Designing a Minibinder for a Bacterial Twitching Motility Protein

A phenylalanine, next to last in the target chain, lies at one edge of the binding site, surrounded by residues from both ends of the binder. The target is a bacterial twitching motility protein, possibly just one domain of it, and the binder is a 78-residue miniprotein with three helices. All structures and outcomes here are predictions drawn from modelled interfaces, not measurements.

Target sequence: MRKQEIDQILSQMLYAFDNVSDLNITVGKPFQVENSGQLVKVPLKPAISTITPFQSERLALNLINGDRRLTETLIKEGSCDLSYELDSGERFRVNIFSQSGNYSIVLRKLATDIPTIEQLNLPEAFGKMALEKMALFS

Starting binder: MPHFDLSGLSPAARRLLVRVVERIVLLEALKAQGASEEAIEKVRDHARKFHRAFVNVVGANNEDYQGLFEYLEEQIEQ

Co-folded model of the target and the binder:
Amino acid sequence: MRKQEIDQILSQMLYAFDNVSDLNITVGKPFQVENSGQLVKVPLKPAISTITPFQSERLALNLINGDRRLTETLIKEGSCDLSYELDSGERFRVNIFSQSGNYSIVLRKLATDIPTIEQLNLPEAFGKMALEKMALFS
Amino acid sequence: MPHFDLSGLSPAARRLLVRVVERIVLLEALKAQGASEEAIEKVRDHARKFHRAFVNVVGANNEDYQGLFEYLEEQIEQ
Repeated sequence: MRKQEIDQILSQMLYAFDNVSDLNITVGKPFQVENSGQLVKVPLKPAISTITPFQSERLALNLINGDRRLTETLIKEGSCDLSYELDSGERFRVNIFSQSGNYSIVLRKLATDIPTIEQLNLPEAFGKMALEKMALFS
Repeated sequence: MPHFDLSGLSPAARRLLVRVVERIVLLEALKAQGASEEAIEKVRDHARKFHRAFVNVVGANNEDYQGLFEYLEEQIEQ
């Protein structure tokens, strides 16, 4: 599994809603996120109805990316922690843990050095200008 | 201004497109106000990162959106 494929899944999860704080990957459930404190399903493309043990294990191992220490910690301690950064600059604290013989993954969005438009305190008209520019594309 | 069919974009792709367009609008405003080259380049780098995420979510080989990918890149780099 290549970094681009991992980042595609994580970006879809992160940007599916306006206020995503956590990404949740648990066998037997759909891909879910915490959006404004509520756990909700993510509409992925291509669609995935429920996460299989293979999908979860594959993703966990690719996040570990061959780090022997993290692999040993996961096997021996039942969990490991790591940092992950998307090519677009978003960063996560990642926890991978064993749960009923399967792996679960929680990714918490960390603060980034890319401010939101809201954080720049720009006039509300900037948001309207962006939407108007997008409408001209249609 | 070219017209693009955005109806096929997922919600995630549409949100990322908004992030790219917001940065392009900000670049235009900063240039018009005579902002420093350092400030302009910082916003351009943010736009590049969001553009990369957008292309990845849509699929870099998606023929339906190649024109949009190129148009956005041109707007970022001008």

Each variant is made from, and compared with, the best design so far, called the parent sequence. Every swap is in the binder.

1. What does L16A do in the binder's first helix? The modelled interaction gets much weaker, and no reliable bound pose emerges. In the parent sequence, L16 rests against the target's Y15. Leucine offers a broad nonpolar surface to an aromatic ring, and alanine is probably too short to replace it.

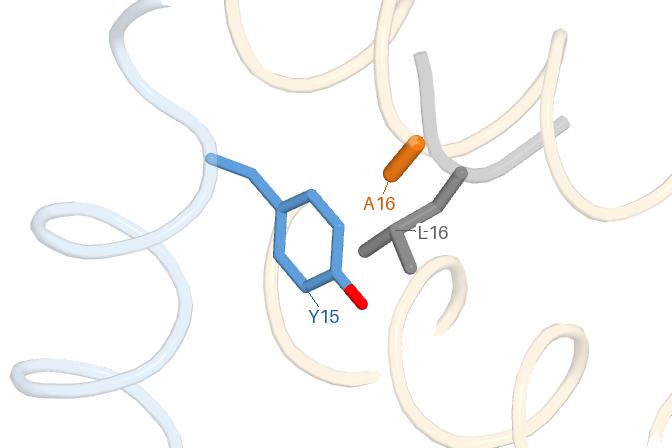
The L16A swap beside target Y15, with the old side chain in gray, the new one in orange and target residues in blue. Only one of the repeated predictions is pictured each time, with dashes for its possible hydrogen bonds; the text goes by what most predictions agree on, which may be fewer bonds.

2. How does the binder respond to R15K in the first helix, with A53K and N56Q in the second? Predicted binding weakens sharply, leaving no trustworthy pose. Binder R15 normally forms a salt bridge with target D18, hydrogen-bonds to the backbone of A16 and lies against F17. Binder A53 and N56 only graze target S88 and Q8. Lysine keeps the charge of arginine but lacks its flat, hydrogen-bonding head, and the other swaps add bulk. Any of the three could be responsible.

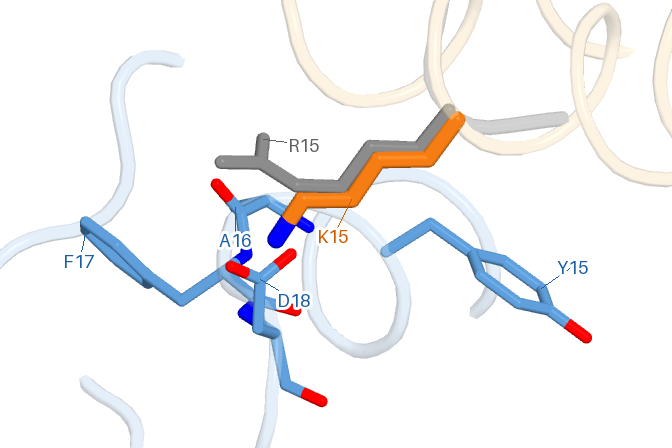
R15K, laid onto the parent's pose, with target Y15, A16, F17 and D18.

3. What follows from A12E, near the start of the first helix? The modelled interaction is far weaker, and the binder cannot be placed with confidence. A12 nestles against target Q12 and Y15, a spot that may have too little room for a long, charged glutamate.

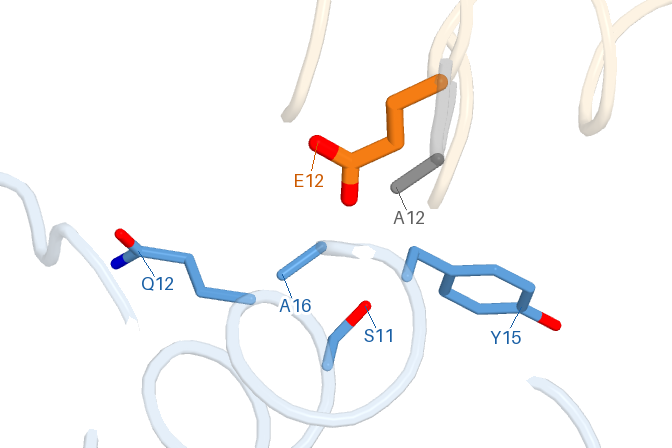
A12E with target S11, Q12, Y15 and A16.

4. Does K49R, in the second helix, make a difference? Yes, the modelled interaction gets much stronger, and this variant becomes the parent sequence. The lysine leans on target I114. Arginine keeps that contact and adds a salt bridge to target D113, probably helped by its longer reach and broader charged head. Elsewhere, binder V25 gains contact with target K133, while binder R15 stops pressing on target A16.

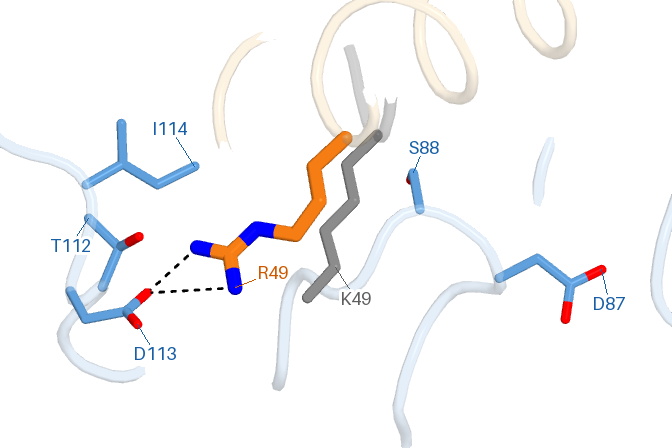
K49R with target D87, S88, D113 and I114.

5. What happens when M1G at the chain's start, L26I in the first helix and H46W in the second come together? The predicted interaction strengthens, and all three swaps are carried forward. Glycine gives up the methionine's contact with target L136. At position 26, isoleucine keeps target L122 and trades F126 for I117 and L120, all nonpolar partners. The large ring of W46 still covers target I114 and also reaches G89. Binder R49 loses its bridge to target D113 and now touches S88. This variant alone cannot show which swap earns the gain.

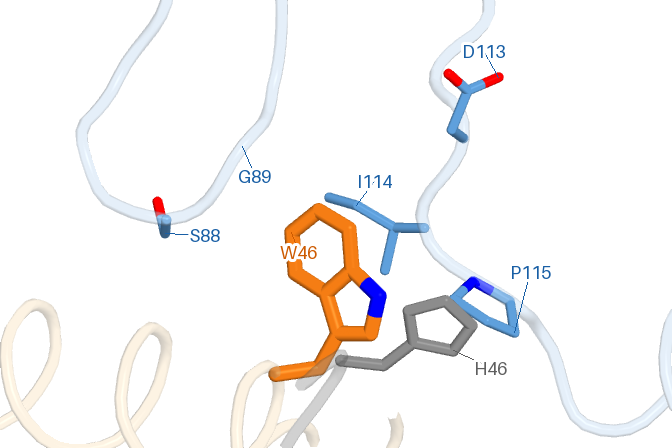
H46W with target S88, G89, I114 and P115.

6. How do E22M in the first helix and W46L and F50Y in the second fare as a set? They greatly weaken the modelled interaction, and no dependable pose remains. In the parent sequence, E22 touches target I117, W46 covers G89 and I114, and F50 sits against S88 and I114. The swaps remove a charge, shrink a ring system to a small branched chain and add a hydroxyl beside a nonpolar residue. Their effects cannot be separated.

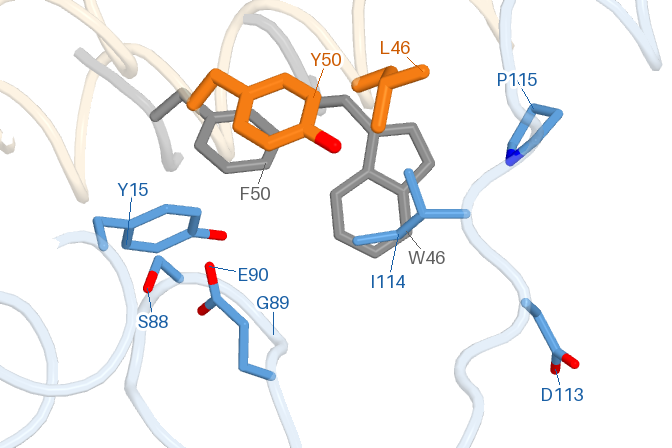
W46L and F50Y with target S88, G89, E90 and I114.

7. What is the effect of S10D, in the loop before the first helix? Predicted binding is essentially unchanged, so the parent sequence stays. Serine only brushes target K45, whereas aspartate lies against it and forms a salt bridge. A charge pair at the rim may gain little because water already satisfies both partners.

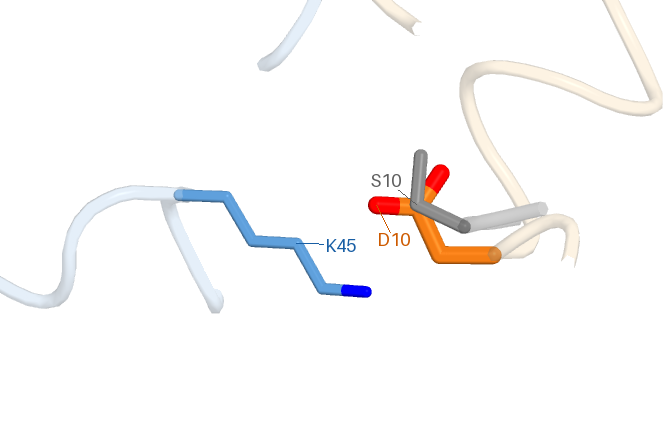
S10D with target K45.

8. What does A12V do in the first helix? The modelled interaction becomes much weaker. Valine keeps the contacts with target Q12 and Y15 and adds A16, but other contacts suffer. Binder R15 shifts from target Y15 toward A16, F50 leaves target S88, and R52 loses its salt bridge to target D87. Taken with A12E, this suggests that a larger side chain here, charged or nonpolar, pushes the binder out of position.

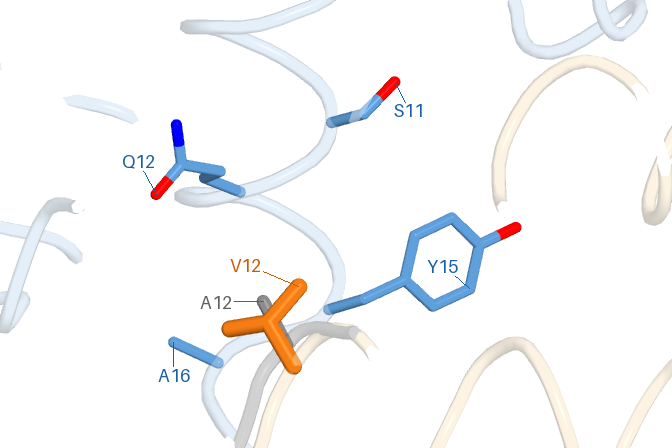
A12V with target S11, Q12, Y15 and A16.

9. Where does R23Q, midway along the first helix, lead? It gives a stronger modelled interaction and a new parent sequence. Glutamine makes the same hydrogen bond to the backbone of target P115 as arginine, so its own contacts do not explain the gain. The differences lie nearby: binder R19 hydrogen-bonds to target Y15, V21 regains contact with target F137, and E22 touches target T116. The shorter, neutral side chain may let the helix settle more closely.

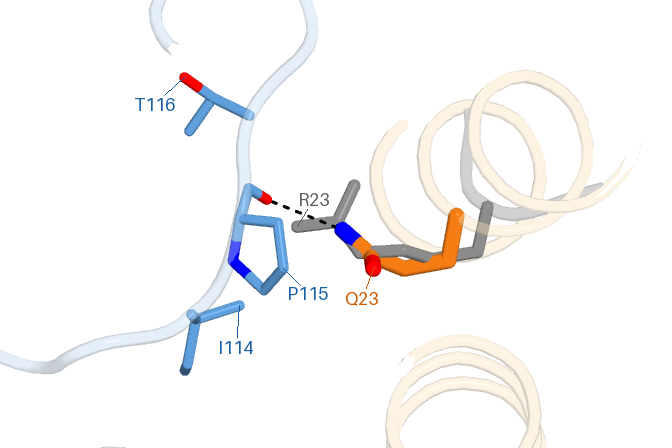
R23Q with target I114, P115 and T116.

10. What comes of E28A, farther along the same helix? The predicted interaction weakens greatly. E28 lies against target M129 and forms a salt bridge with K133, while alanine makes no lasting contact. Binder V25 moves from target I117 to F126, A32 loses F126, and E22 comes close to the like-charged target E118. The glutamate appears to help hold this part of the helix in place.

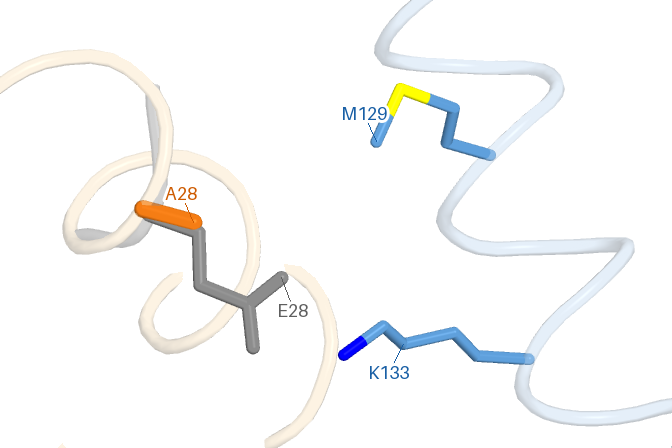
E28A with target M129 and K133.

11. How does R49Q play out in the second helix? The modelled interaction gets far weaker, with no convincing pose. In the current parent sequence, R49 forms a salt bridge with target E85 and lies along D87 and S88. Glutamine is shorter and uncharged. Since lysine also trails arginine, this acidic area seems to favor arginine's reach and shape as well as its charge.

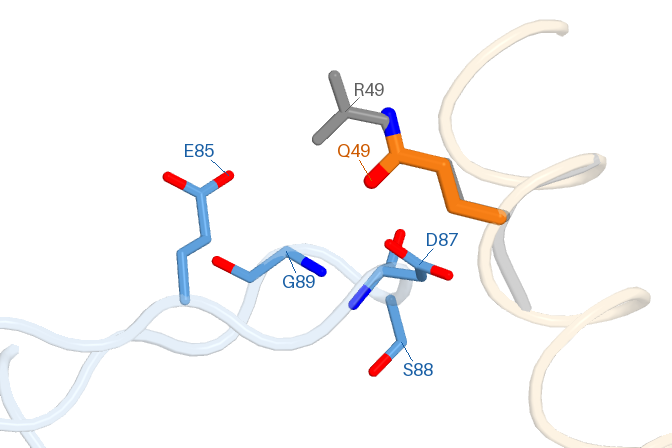
R49Q with target E85, D87, S88 and G89.

12. What about H3Q in the opening loop, E22I in the first helix and Y71F in the third? Together they leave predicted binding much weaker. Position 3 loses its contact and backbone hydrogen bond with target S138, and only skims L136. Isoleucine at 22 still touches target I117, but loses T116 and the glutamate's hydrogen bond to the I117 backbone. The ring at 71 moves from target L136 to F137. Binder R19 also loses its hydrogen bond to target Y15. Lost polar contacts are a plausible cause, though no single swap can be blamed.

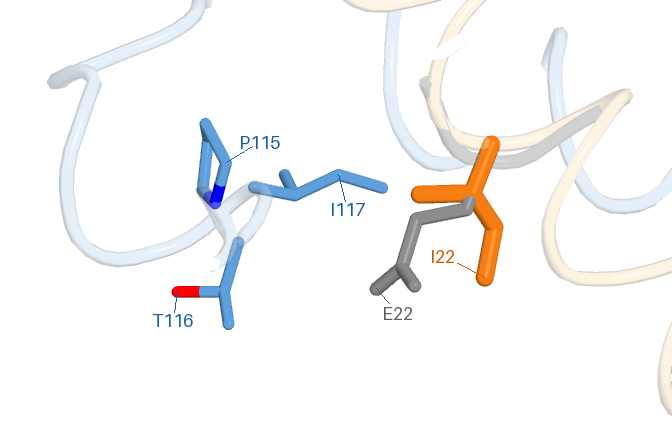
E22I with target P115, T116 and I117.

13. What does R15I bring to the first helix? It brings a large drop in the modelled interaction. Isoleucine still touches target Y15 and F17, but cannot make the arginine's salt bridge to D18 or its hydrogen bonds to the backbone of Y15 and A16. Binder R19 also comes away from target Y15. Nonpolar contact alone seems insufficient here.

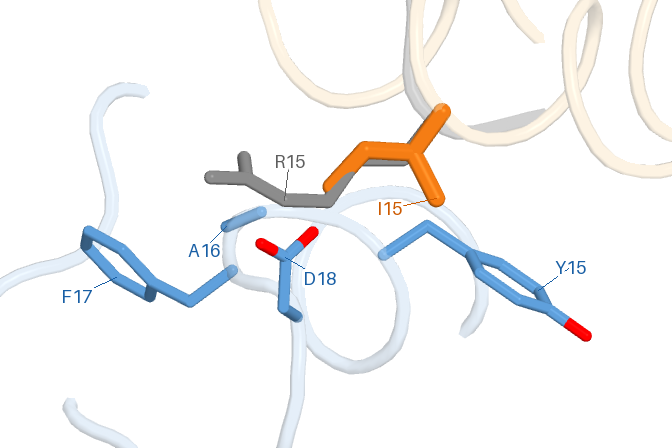
R15I with target Y15, A16, F17 and D18.

14. How does V21A, in the middle of the first helix, compare? The modelled interaction gets weaker. Valine fits among target K133, M134 and F137, while alanine only just reaches M134 and probably leaves a gap. Binder R19 loses its hydrogen bond to target Y15, and E22 loses its hold on target T116 and the I117 backbone.

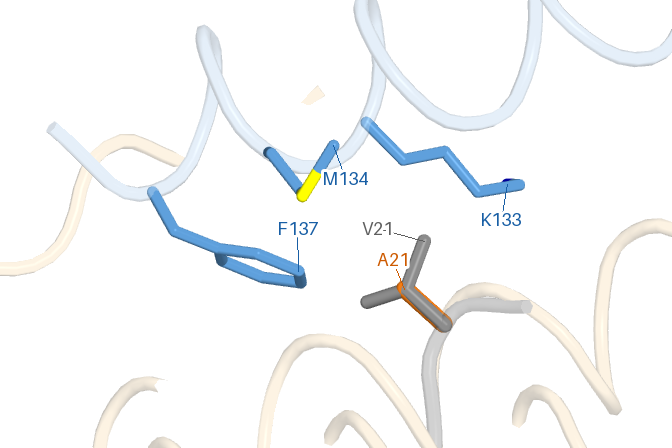
V21A with target K133, M134 and F137.

15. What does P2K change near the binder's N-terminus? The predicted interaction stays about level, and the swap is not kept. Proline makes only a glancing contact with target L136, and lysine finds no stable partner, so this position seems to contribute little.

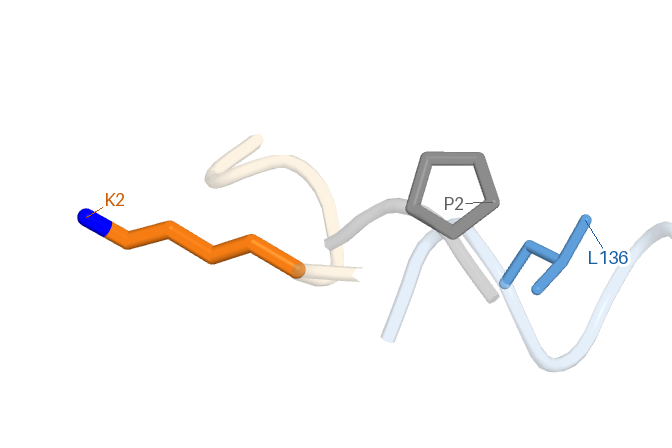
P2K with target L136.

16. What results from S10R in the opening loop, R52M in the second helix and L68F in the third? The modelled interaction is much weaker. R10 stays against target K45 and adds a hydrogen bond to the P43 backbone, although it brings like charges together. Methionine at 52 loses the salt bridge to target D87 and makes no consistent contact. F68 touches target F137 as leucine does, while binder Q75 loses a hydrogen bond to target K133. The missing bridge, charge repulsion or added bulk could each play a part.

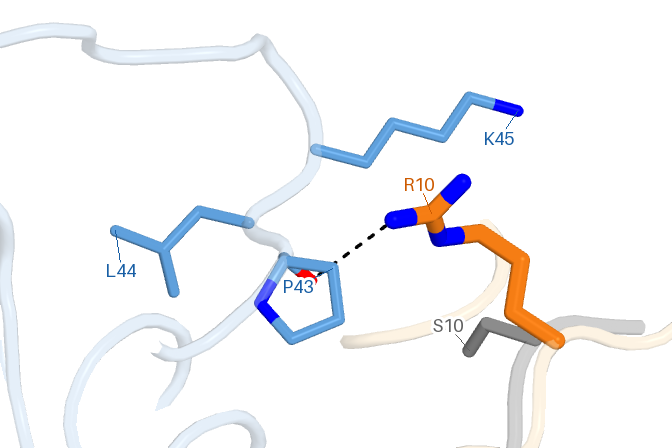
S10R with target P43, L44 and K45.

17. What happens with W46H, which restores the starting residue in the second helix? Predicted binding weakens. Tryptophan spans target G89, I114 and P115, whereas histidine keeps only I114. Binder R49 gains a hydrogen bond to the backbone of target D87, apparently too little to compensate. This isolated swap supports the large ring at 46 and suggests that it contributes to the gain in variant 5.

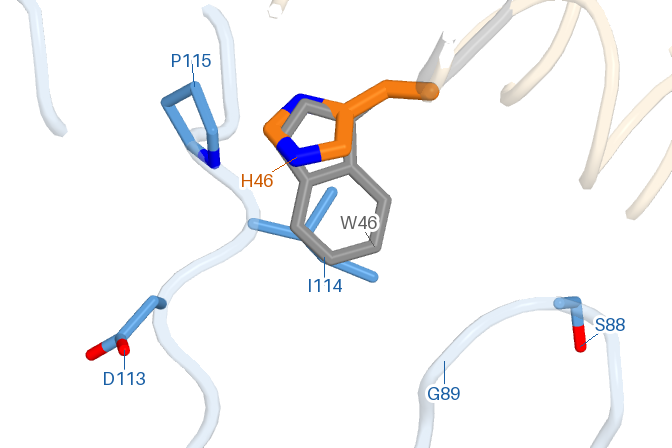
W46H with target S88, G89, I114 and P115.

The best design is variant 9, which carries M1G, R23Q, L26I, H46W and K49R. Its modelled interaction is much stronger than that of the starting binder, and its interface is predicted with confidence.

Final binder: GPHFDLSGLSPAARRLLVRVVEQIVILEALKAQGASEEAIEKVRDWARRFHRAFVNVVGANNEDYQGLFEYLEEQIEQ

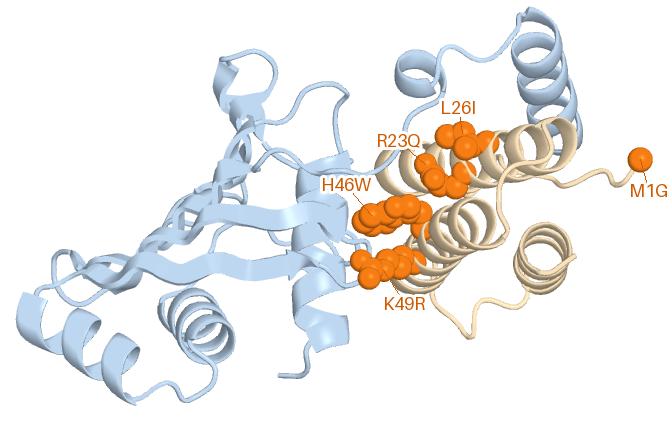
The final complex, with the target in pale blue, the binder in pale orange and the side chains that differ from the start as orange spheres.

So what does this target want from a binder? Around target Y15 and D18, the predictions favor a small alanine at binder position 12, an arginine at 15 that supplies both charge and hydrogen bonds, and a leucine at 16. Along the target's C-terminal stretch, they favor valine at 21 against M134 and F137, and glutamate at 28 paired with K133. Near target P115, neutral glutamine at 23 is preferred to arginine. In the binder's second helix, they favor tryptophan at 46 over target G89, I114 and P115, and arginine at 49 facing the acidic residues nearby.

Binder H3, E22, F50 and R52 also contact the target and are sensible to keep, though they are changed only in combination with other swaps. P2K and S10D make little predicted difference. The predictions argue against enlarging position 12, trimming 16, 21 or 46, and removing the charge at 15, 28 or 49.